Target, ribosomal protein L22e from Pucciniales: MTSKAAVSHKFFVDFKKPASDGVFDGPAFEKFLHDRIKVDGRAGQLGDKIKIQSEGVHKLSVSSTIPFSKRYLKYLTKKFLKKHQIRNYIRVIASSKNTYELRYFLVDEPDAEEEDDA

Starting binder, a nanobody: QVQLQESGGGLVQAGGSLRLSCAASGSISDSAIWTWYRQAPGKQREWVATMFPSGSLNYASSVEGRFTLSRDNAKNTVYLQMNSLKPEDTAVYYCNLLQDRVRYWGQGTQVTVSS

Predicted starting complex, target first:
Amino acid sequence: MTSKAAVSHKFFVDFKKPASDGVFDGPAFEKFLHDRIKVDGRAGQLGDKIKIQSEGVHKLSVSSTIPFSKRYLKYLTKKFLKKHQIRNYIRVIASSKNTYELRYFLVDEPDAEEEDDA
Amino acid sequence: QVQLQESGGGLVQAGGSLRLSCAASGSISDSAIWTWYRQAPGKQREWVATMFPSGSLNYASSVEGRFTLSRDNAKNTVYLQMNSLKPEDTAVYYCNLLQDRVRYWGQGTQVTVSS
């Protein structure tokens, strides 16, 4: 909400399993985030306020010097999954305080409820 | 239920070509994801190529430019055209279909590339 804090936020999305299986395109996700994250109400103009970095081929980070919530990252991740028609198969799970993990949601596996972590 | 049948494997010399087929029986969803994997002896199964419901294609870097994924909409069949084959491509190739939160696997087809 406010940009008064100079403290950076850093969140991760771990997509190791679906990416290694070929059902998740990490580079496309990185571009999607770049194009969709809004700064001052405008998408795709990240400037020096938001940095998206690949952390190997199976994970990326989003760093911010402005207000940027973990929930906003979850929302955008779900949008990407819906755009590529894989939302029915993949869930966005909080695996730690600063990390979401993409896991399969399959009939023969226990259902994992999607949770927001602050 | 869905059953998958791979075909088209065989022995080929390096530099040659093969076309693998994966035919599905049963009802195929518009949201299905078709994937090819391969497994060489003593190695972990690795991803080769994916056709997303949108029609977008994605390839492992080791095969990009040499392998082409395509589909015959009328026959519920996907194809993997493998060109410029290398001995490193030797493996059992498996077709996988993900739909309605269920994975379906074929039995695999052997591809052997001699040098």
């Amino acid at each position: 909400m406010t940009s008064k804090a100079a403290v950076s936020h850093k969140f991760f999305v771990d997509f190791k399993k679906p990416a290694s299986d070929g059902v998740f395109d990490g580079p496309a996700f990185e571009k999607f985030l770049h194009d969709r994250i809004k700064v001052d109400g405008r998408a795709g103009q990240l400037g020096d306020k938001i940095k998206i970095q690949s952390e190997g081929v199976h994970k990326l980070s989003v760093s911010s010097t402005i207000p940027f919530s973990k929930r906003y990252l979850k929302y955008l991740t779900k949008k990407f999954l819906k755009k590529h028609q894989i939302r029915n198969y993949i869930r966005v799970i909080a695996s730690s305080k600063n990390t979401y993990e993409l896991r399969y949601f399959l009939v023969d596996e226990p259902d994992a409820e999607e949770e927001d972590d602050a | 239920q869905v059953q998958l049948q791979e075909s088209g494997g065989g022995l080929v010399q390096a530099g040659g070509s093969l076309r693998l087929s994966c035919a599905a029986s049963g009802s195929i969803s518009d949201s299905a994801i078709w994937t090819w994997y391969r497994q060489a002896p003593g190695k972990q199964r690795e991803w080769v190529a994916t056709m997303f419901p949108s029609g977008s294609l994605n390839y492992a870097s080791s095969v990009e430019g040499r392998f082409t994924l395509s589909r015959d909409n009328a026959k519920n069949t996907v194809y993997l055209q493998m060109n410029s084959l290398k001995p490193e491509d030797t493996a059992v190739y498996y077709c996988n279909l993900l739909q309605d939160r269920v994975r379906y696997w074929g039995q695999g087809t052997q591809v052997t590339v001699s040098s």

Numbering ran sequentially along each chain, not by an antibody scheme. All structures were predicted, and every binding outcome was computed from them rather than measured.

The site comprised three target stretches, around Val23, Tyr89 and Val107. At the outset, binder framework residues Tyr37 and Trp47 met target Asp21, while CDR2 covered target Gly22, Val23, Gln85 and Ile86. CDR1 and CDR3 shared target Tyr89, and CDR3 also reached target Asp21 and Tyr104 through Val107.

## Mutant 1

With Phe52 to Tyr in CDR2, predicted binding improved over the starting design. The ring stayed against target Val23, left Ile86 and gained a hydrogen bond to the Gly22 backbone. The added hydroxyl probably suited this mix of hydrophobic surface and exposed backbone. This mutant became the parent sequence.

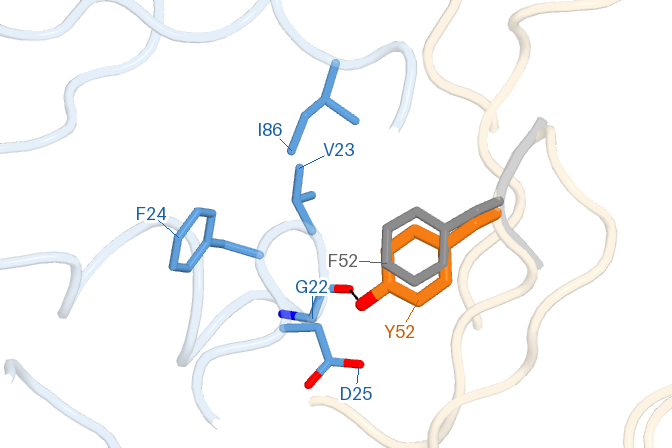
Phe52 to Tyr near target Gly22, Val23 and Ile86, with the old side chain gray, the new one orange and target residues blue. These views use one predicted model apiece and draw its polar contacts as dashes; some don't hold up in repeat predictions, and the text doesn't count them.

## Mutant 2

Under Asn58 to Ser in CDR2, with Asp100 to Glu and Arg101 to Thr in CDR3, modelled binding was worse. Arg101 had lain against target Tyr89, Phe105, Leu106 and Val107, pairing backbones with Val107. The short threonine only grazed that surface, a loss that probably outweighed new contacts elsewhere. Binder positions 58 and 100 remained marginal, and the parent sequence was kept.

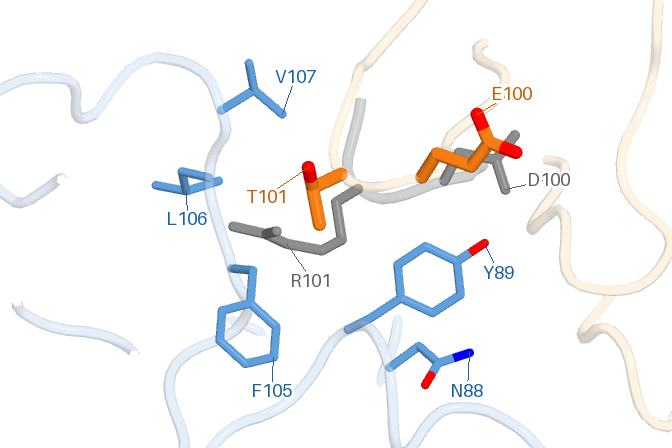
Arg101 to Thr and Asp100 to Glu near target Tyr89 and Phe105 through Val107.

## Mutant 3

Pro53 to Thr in CDR2, with Leu98 to Val and Asp100 to Trp in CDR3, fell far below the parent sequence in the prediction and was dropped. No reliable complex emerged. Pro53 had rested on target Gln85 and Leu98 on target Tyr89, but no single substitution could be blamed.

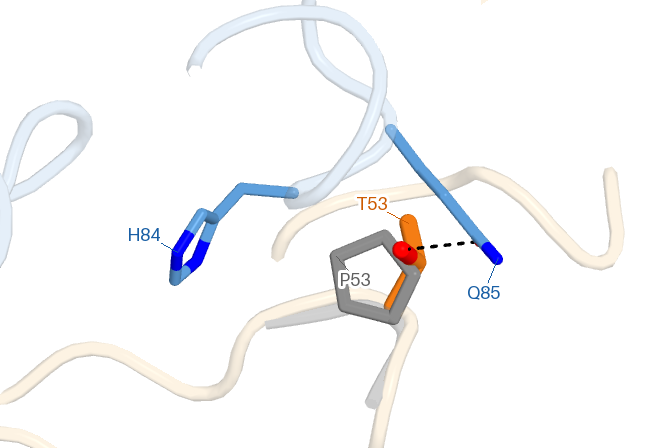
Pro53 to Thr beside target His84 and Gln85.

## Mutant 4

Ser31 to Leu in CDR1, with Leu98 to Ile and Gln99 to Asn in CDR3, was expected to leave affinity about the same. Leu31 added packing against target Gln85 and Ile98 against target Leu106, while Asn99 stayed peripheral. Binder Arg103 lost its hydrogen bond to target Tyr104, perhaps offsetting the gains. The set was not retained.

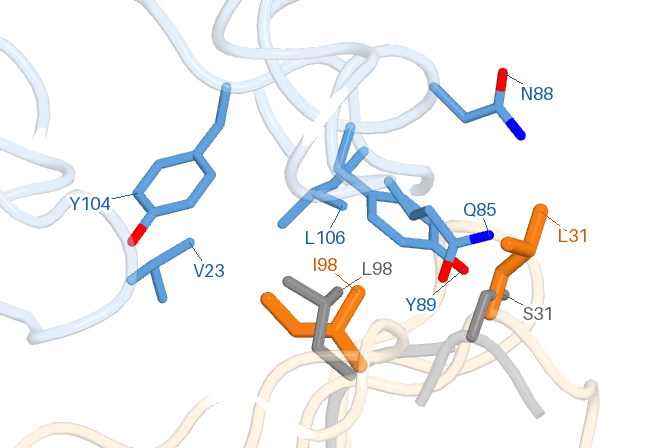
Leu98 to Ile and Ser31 to Leu with target Gln85, Tyr89 and Leu106.

## Mutant 5

The mutant combining Pro53 to Leu, Asn58 to His and Arg101 to Trp was predicted to bind far less avidly than the parent sequence and was discarded. It could not be placed with confidence. Losing Arg101's fit along the target's Phe105 to Val107 loop was one possible cause, and losing the rigid proline beside target Gln85 another.

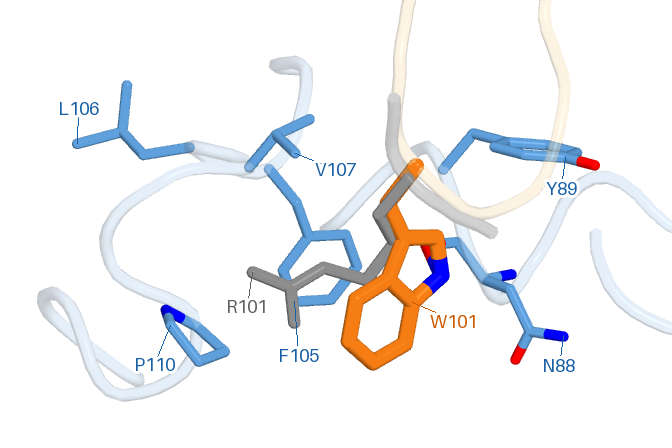
Arg101 to Trp near target Tyr89, Phe105 and Val107.

## Mutant 6

With Tyr52 to Phe, Ser54 to Ile and Arg101 to Asn, computed binding deteriorated sharply, and the parent sequence stood. No dependable binding mode was found. The set removed both the hydroxyl that bonded to target Gly22 and the long side chain beside target Phe105, whereas Ser54 had only brushed target Gln85.

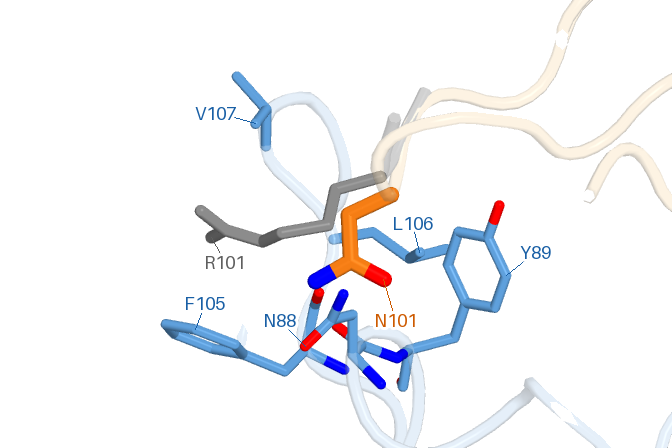
Arg101 to Asn with target Tyr89 and Phe105 through Val107.

## Mutant 7

Under Arg101 to Ile alone, predicted binding was worse, so arginine stayed. Isoleucine still met target Phe105 and Val107, but lost Tyr89, Leu106 and the backbone hydrogen bond with Val107. A short, branched hydrophobic group apparently could not replace arginine's reach.

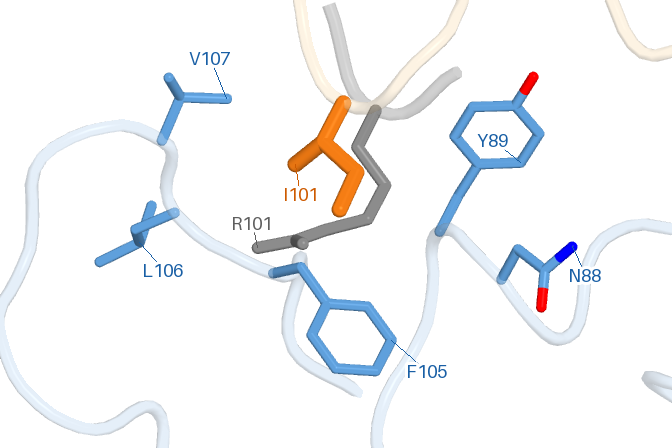
Arg101 to Ile beside target Phe105, Leu106 and Val107.

## Mutant 8

Arg101 to Lys underperformed the parent sequence in the prediction and was set aside. Lysine kept the charge but only skimmed target Asn88, Tyr89 and Phe105, without the backbone pairing to Val107. This suggested that arginine's flat guanidinium group offered something beyond positive charge.

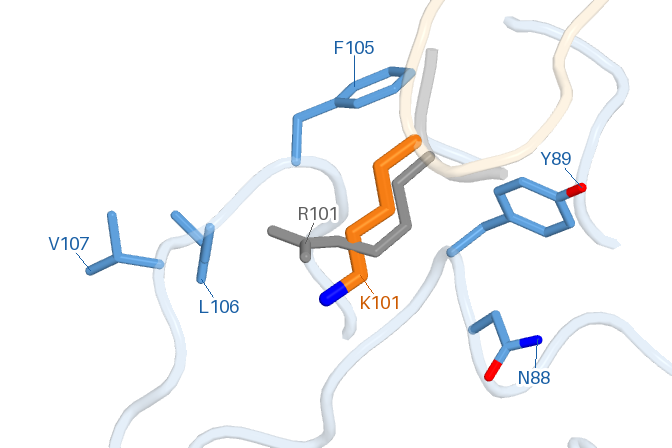
Arg101 to Lys near target Asn88, Tyr89 and Phe105.

## Mutant 9

Arg103 to Ile in CDR3 was expected to lower affinity greatly and was rejected. Arginine had formed a salt bridge with target Asp21 and a hydrogen bond to target Tyr104. An isoleucine side chain could supply neither, which may explain why no credible complex was obtained.

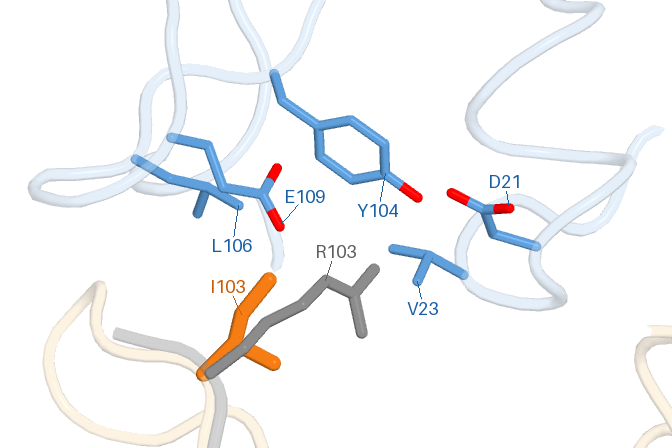
Arg103 to Ile with target Asp21, Tyr104 and Glu109.

## Mutant 10

The mutant carrying Tyr52 to His, Leu98 to Trp and Val102 to Phe was predicted to bind less avidly than the parent sequence and was not kept. His52 bonded to the target backbone at Gly22 and Val23, Phe102 stayed on target Val107, and Trp98 spread from target Tyr89 as far as Asp21. However, binder Tyr37 lost its packing on target Asp21, and binder Thr50 its bond to target Gly22. The extra bulk may have unsettled these neighbouring contacts.

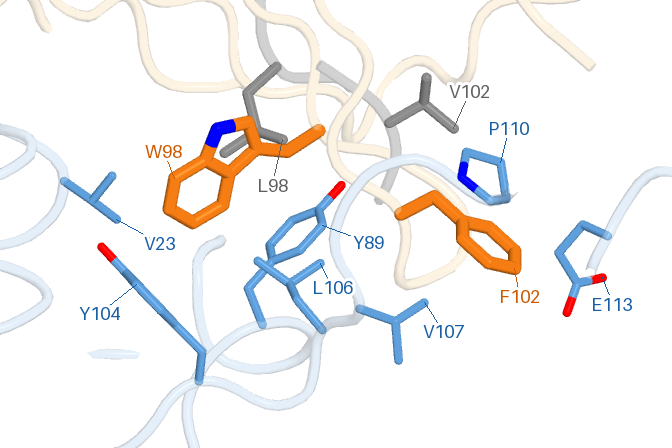
Leu98 to Trp and Val102 to Phe among target Val23, Tyr89, Leu106 and Val107.

## Mutant 11

With Gln99 to Trp in CDR3, modelled binding improved, and the substitution entered the parent sequence. Both side chains scarcely reached target Tyr89, although packing on target Leu106 passed from binder Arg101 to Leu98. The contacts did not clearly explain the gain.

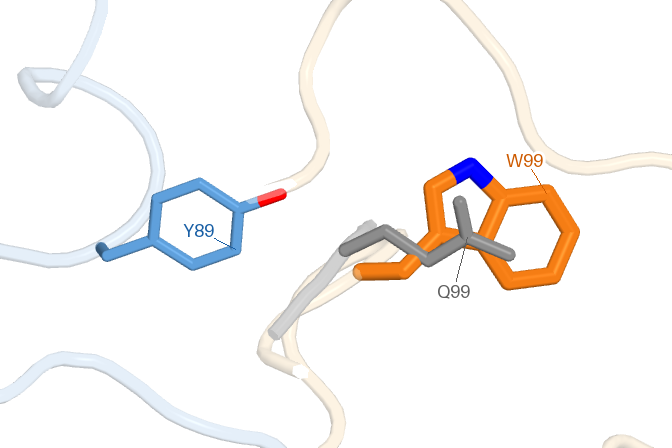
Gln99 to Trp beside target Tyr89.

## Mutant 12

Under Ser31 to Arg, Ser54 to Gln and Asn58 to Asp, predicted binding was far worse, leaving the parent sequence unchanged. Ser31 had bonded through its backbone to target Tyr89, and the other two had been peripheral. Repulsion between binder Asp58 and target Asp25 was conceivable, but there was no trustworthy complex to inspect.

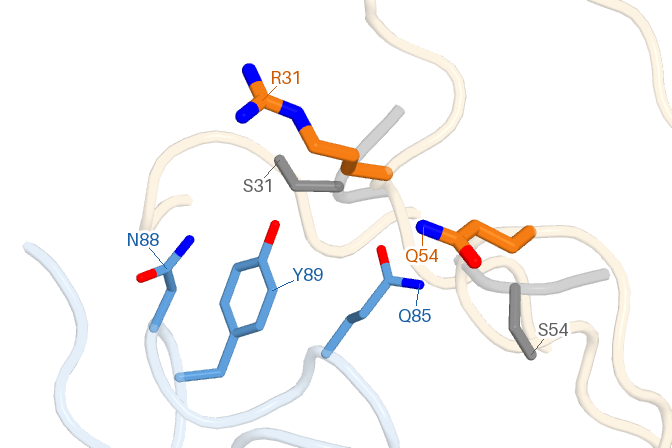
Ser31 to Arg and Ser54 to Gln with target Gln85, Asn88 and Tyr89.

## Mutant 13

The set of Ser54 to Thr, Leu98 to Ile and Arg101 to Ile trailed the parent sequence in computed binding and was dropped. Thr54 gained packing on target His84 and Gln85, but Ile98 lost target Val23 and the hydrogen bond to Tyr89. Ile101 kept the backbone pairing with target Val107 while losing Phe105. Having been unfavorable alone, it probably contributed here.

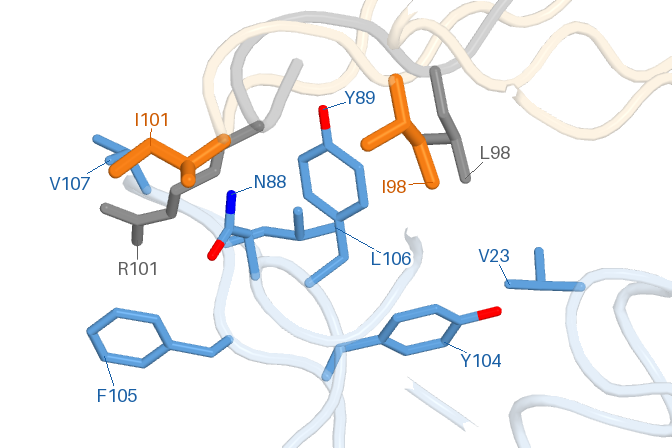
Arg101 to Ile and Leu98 to Ile near target Val23, Tyr89, Phe105 and Val107.

## Mutant 14

Ser31 to Leu and Ile33 to Leu in CDR1, with Val102 to Arg in CDR3, were expected to raise affinity, and all were carried forward. Leu31 added contact with target Gln85, and position 33 shifted from target Ile86 and Tyr89 to Val23. Arg102 stayed against target Val107 and formed a salt bridge with Asp108. That pairing plausibly suited this acidic loop, although its contribution was not isolated.

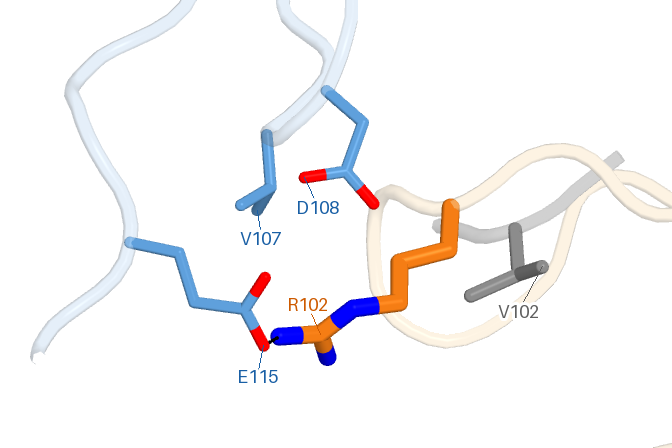
Val102 to Arg beside target Val107 and Asp108.

## Mutant 15

The mutant with Ser54 to Thr and Ser56 to Asp in CDR2, plus Trp99 to Asn, was predicted to bind more avidly than the parent sequence and replaced it. Ser54 had rested on target His84, and threonine also covered Gln85, perhaps through its extra methyl group. Asp56 and Asn99 hardly met the target, like their predecessors. The gain could not be assigned to any one substitution.

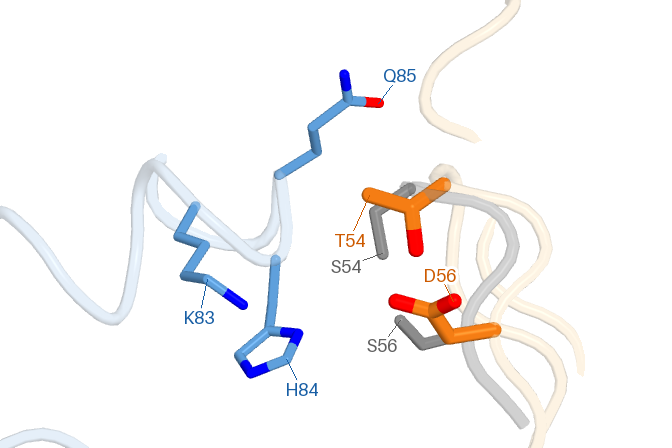
Ser54 to Thr and Ser56 to Asp near target Lys83, His84 and Gln85.

## Mutant 16

With Leu33 to Asn, computed binding deteriorated greatly versus the parent sequence, so leucine was retained. Leucine had sat against target Val23, whereas asparagine made only glancing contact with Val23 and Ile86. A polar amide seemed poorly suited to this hydrophobic patch.

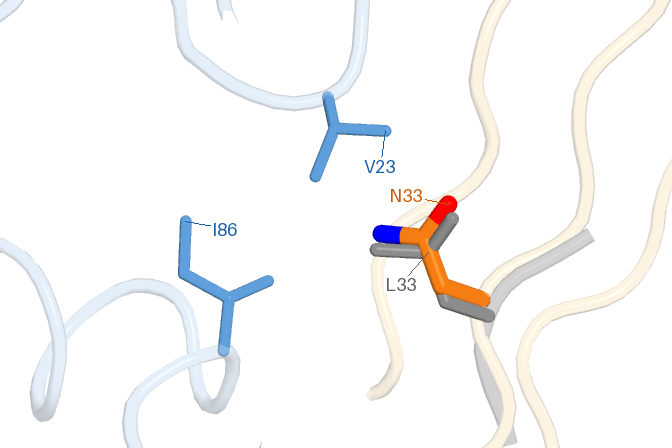
Leu33 to Asn beside target Val23 and Ile86.

## Mutant 17

Under Leu98 to Glu, modelled binding was far worse, and the substitution was discarded. Leucine had nestled among target Val23, Tyr89 and Leu106. Glutamate yielded no convincing complex, probably because burying a charge there was costly.

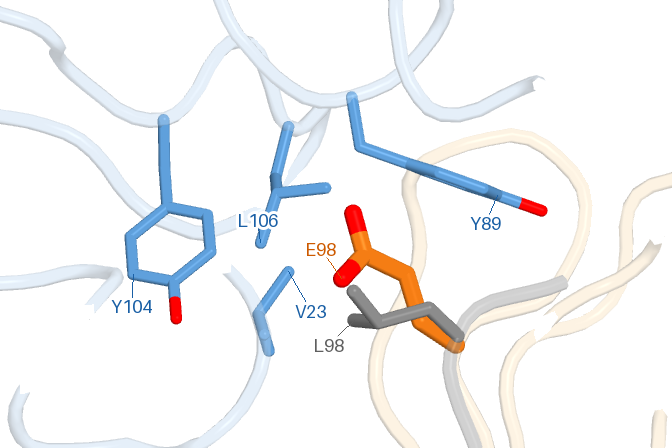
Leu98 to Glu with target Val23, Tyr89, Tyr104 and Leu106.

## Final design

Mutant 15 was the best overall: QVQLQESGGGLVQAGGSLRLSCAASGSISDLALWTWYRQAPGKQREWVATMYPTGDLNYASSVEGRFTLSRDNAKNTVYLQMNSLKPEDTAVYYCNLLNDRRRYWGQGTQVTVSS

It differed from the start by Ser31 to Leu, Ile33 to Leu, Phe52 to Tyr, Ser54 to Thr, Ser56 to Asp, Gln99 to Asn and Val102 to Arg. Its predicted binding was far better, and its interface was modelled with confidence.

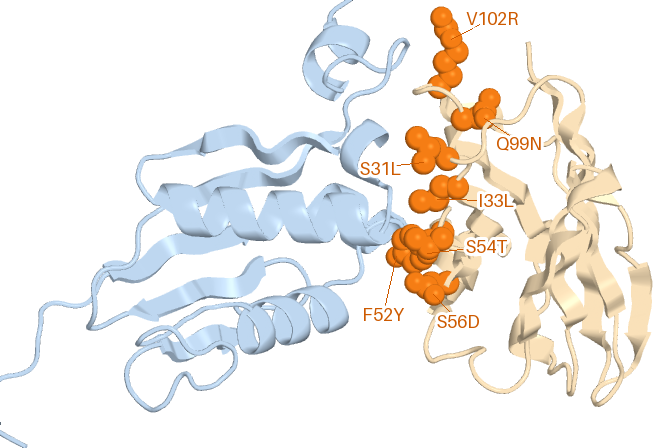
The final complex, with the target pale blue, the binder pale orange and side chains that differ from the start as orange spheres.

## What the predictions favored

At the centre, the predictions favored hydrophobic side chains, with binder Leu33 on target Val23 and binder Leu98 among target Val23, Tyr89 and Leu106. Binder Tyr37, Thr50 and Tyr52 supplied hydrogen bonds to the target backbone from Asp21 to Val23, with Trp47 packed alongside, and tyrosine was preferred to phenylalanine at 52. Binder Leu31, Pro53 and Thr54 covered target Gln85, though none was tested alone.

Along the target loop from Phe105 to Glu109, the predictions favored CDR3 arginines. Arg101 provided packing and backbone hydrogen bonds, Arg102 paired with target Asp108, and Arg103 ended up paired with target Glu109 rather than Asp21.

The clearest changes to avoid were a polar residue at binder position 33, an acid at 98, a hydrophobic replacement for Arg103, and every tested replacement for Arg101, even lysine.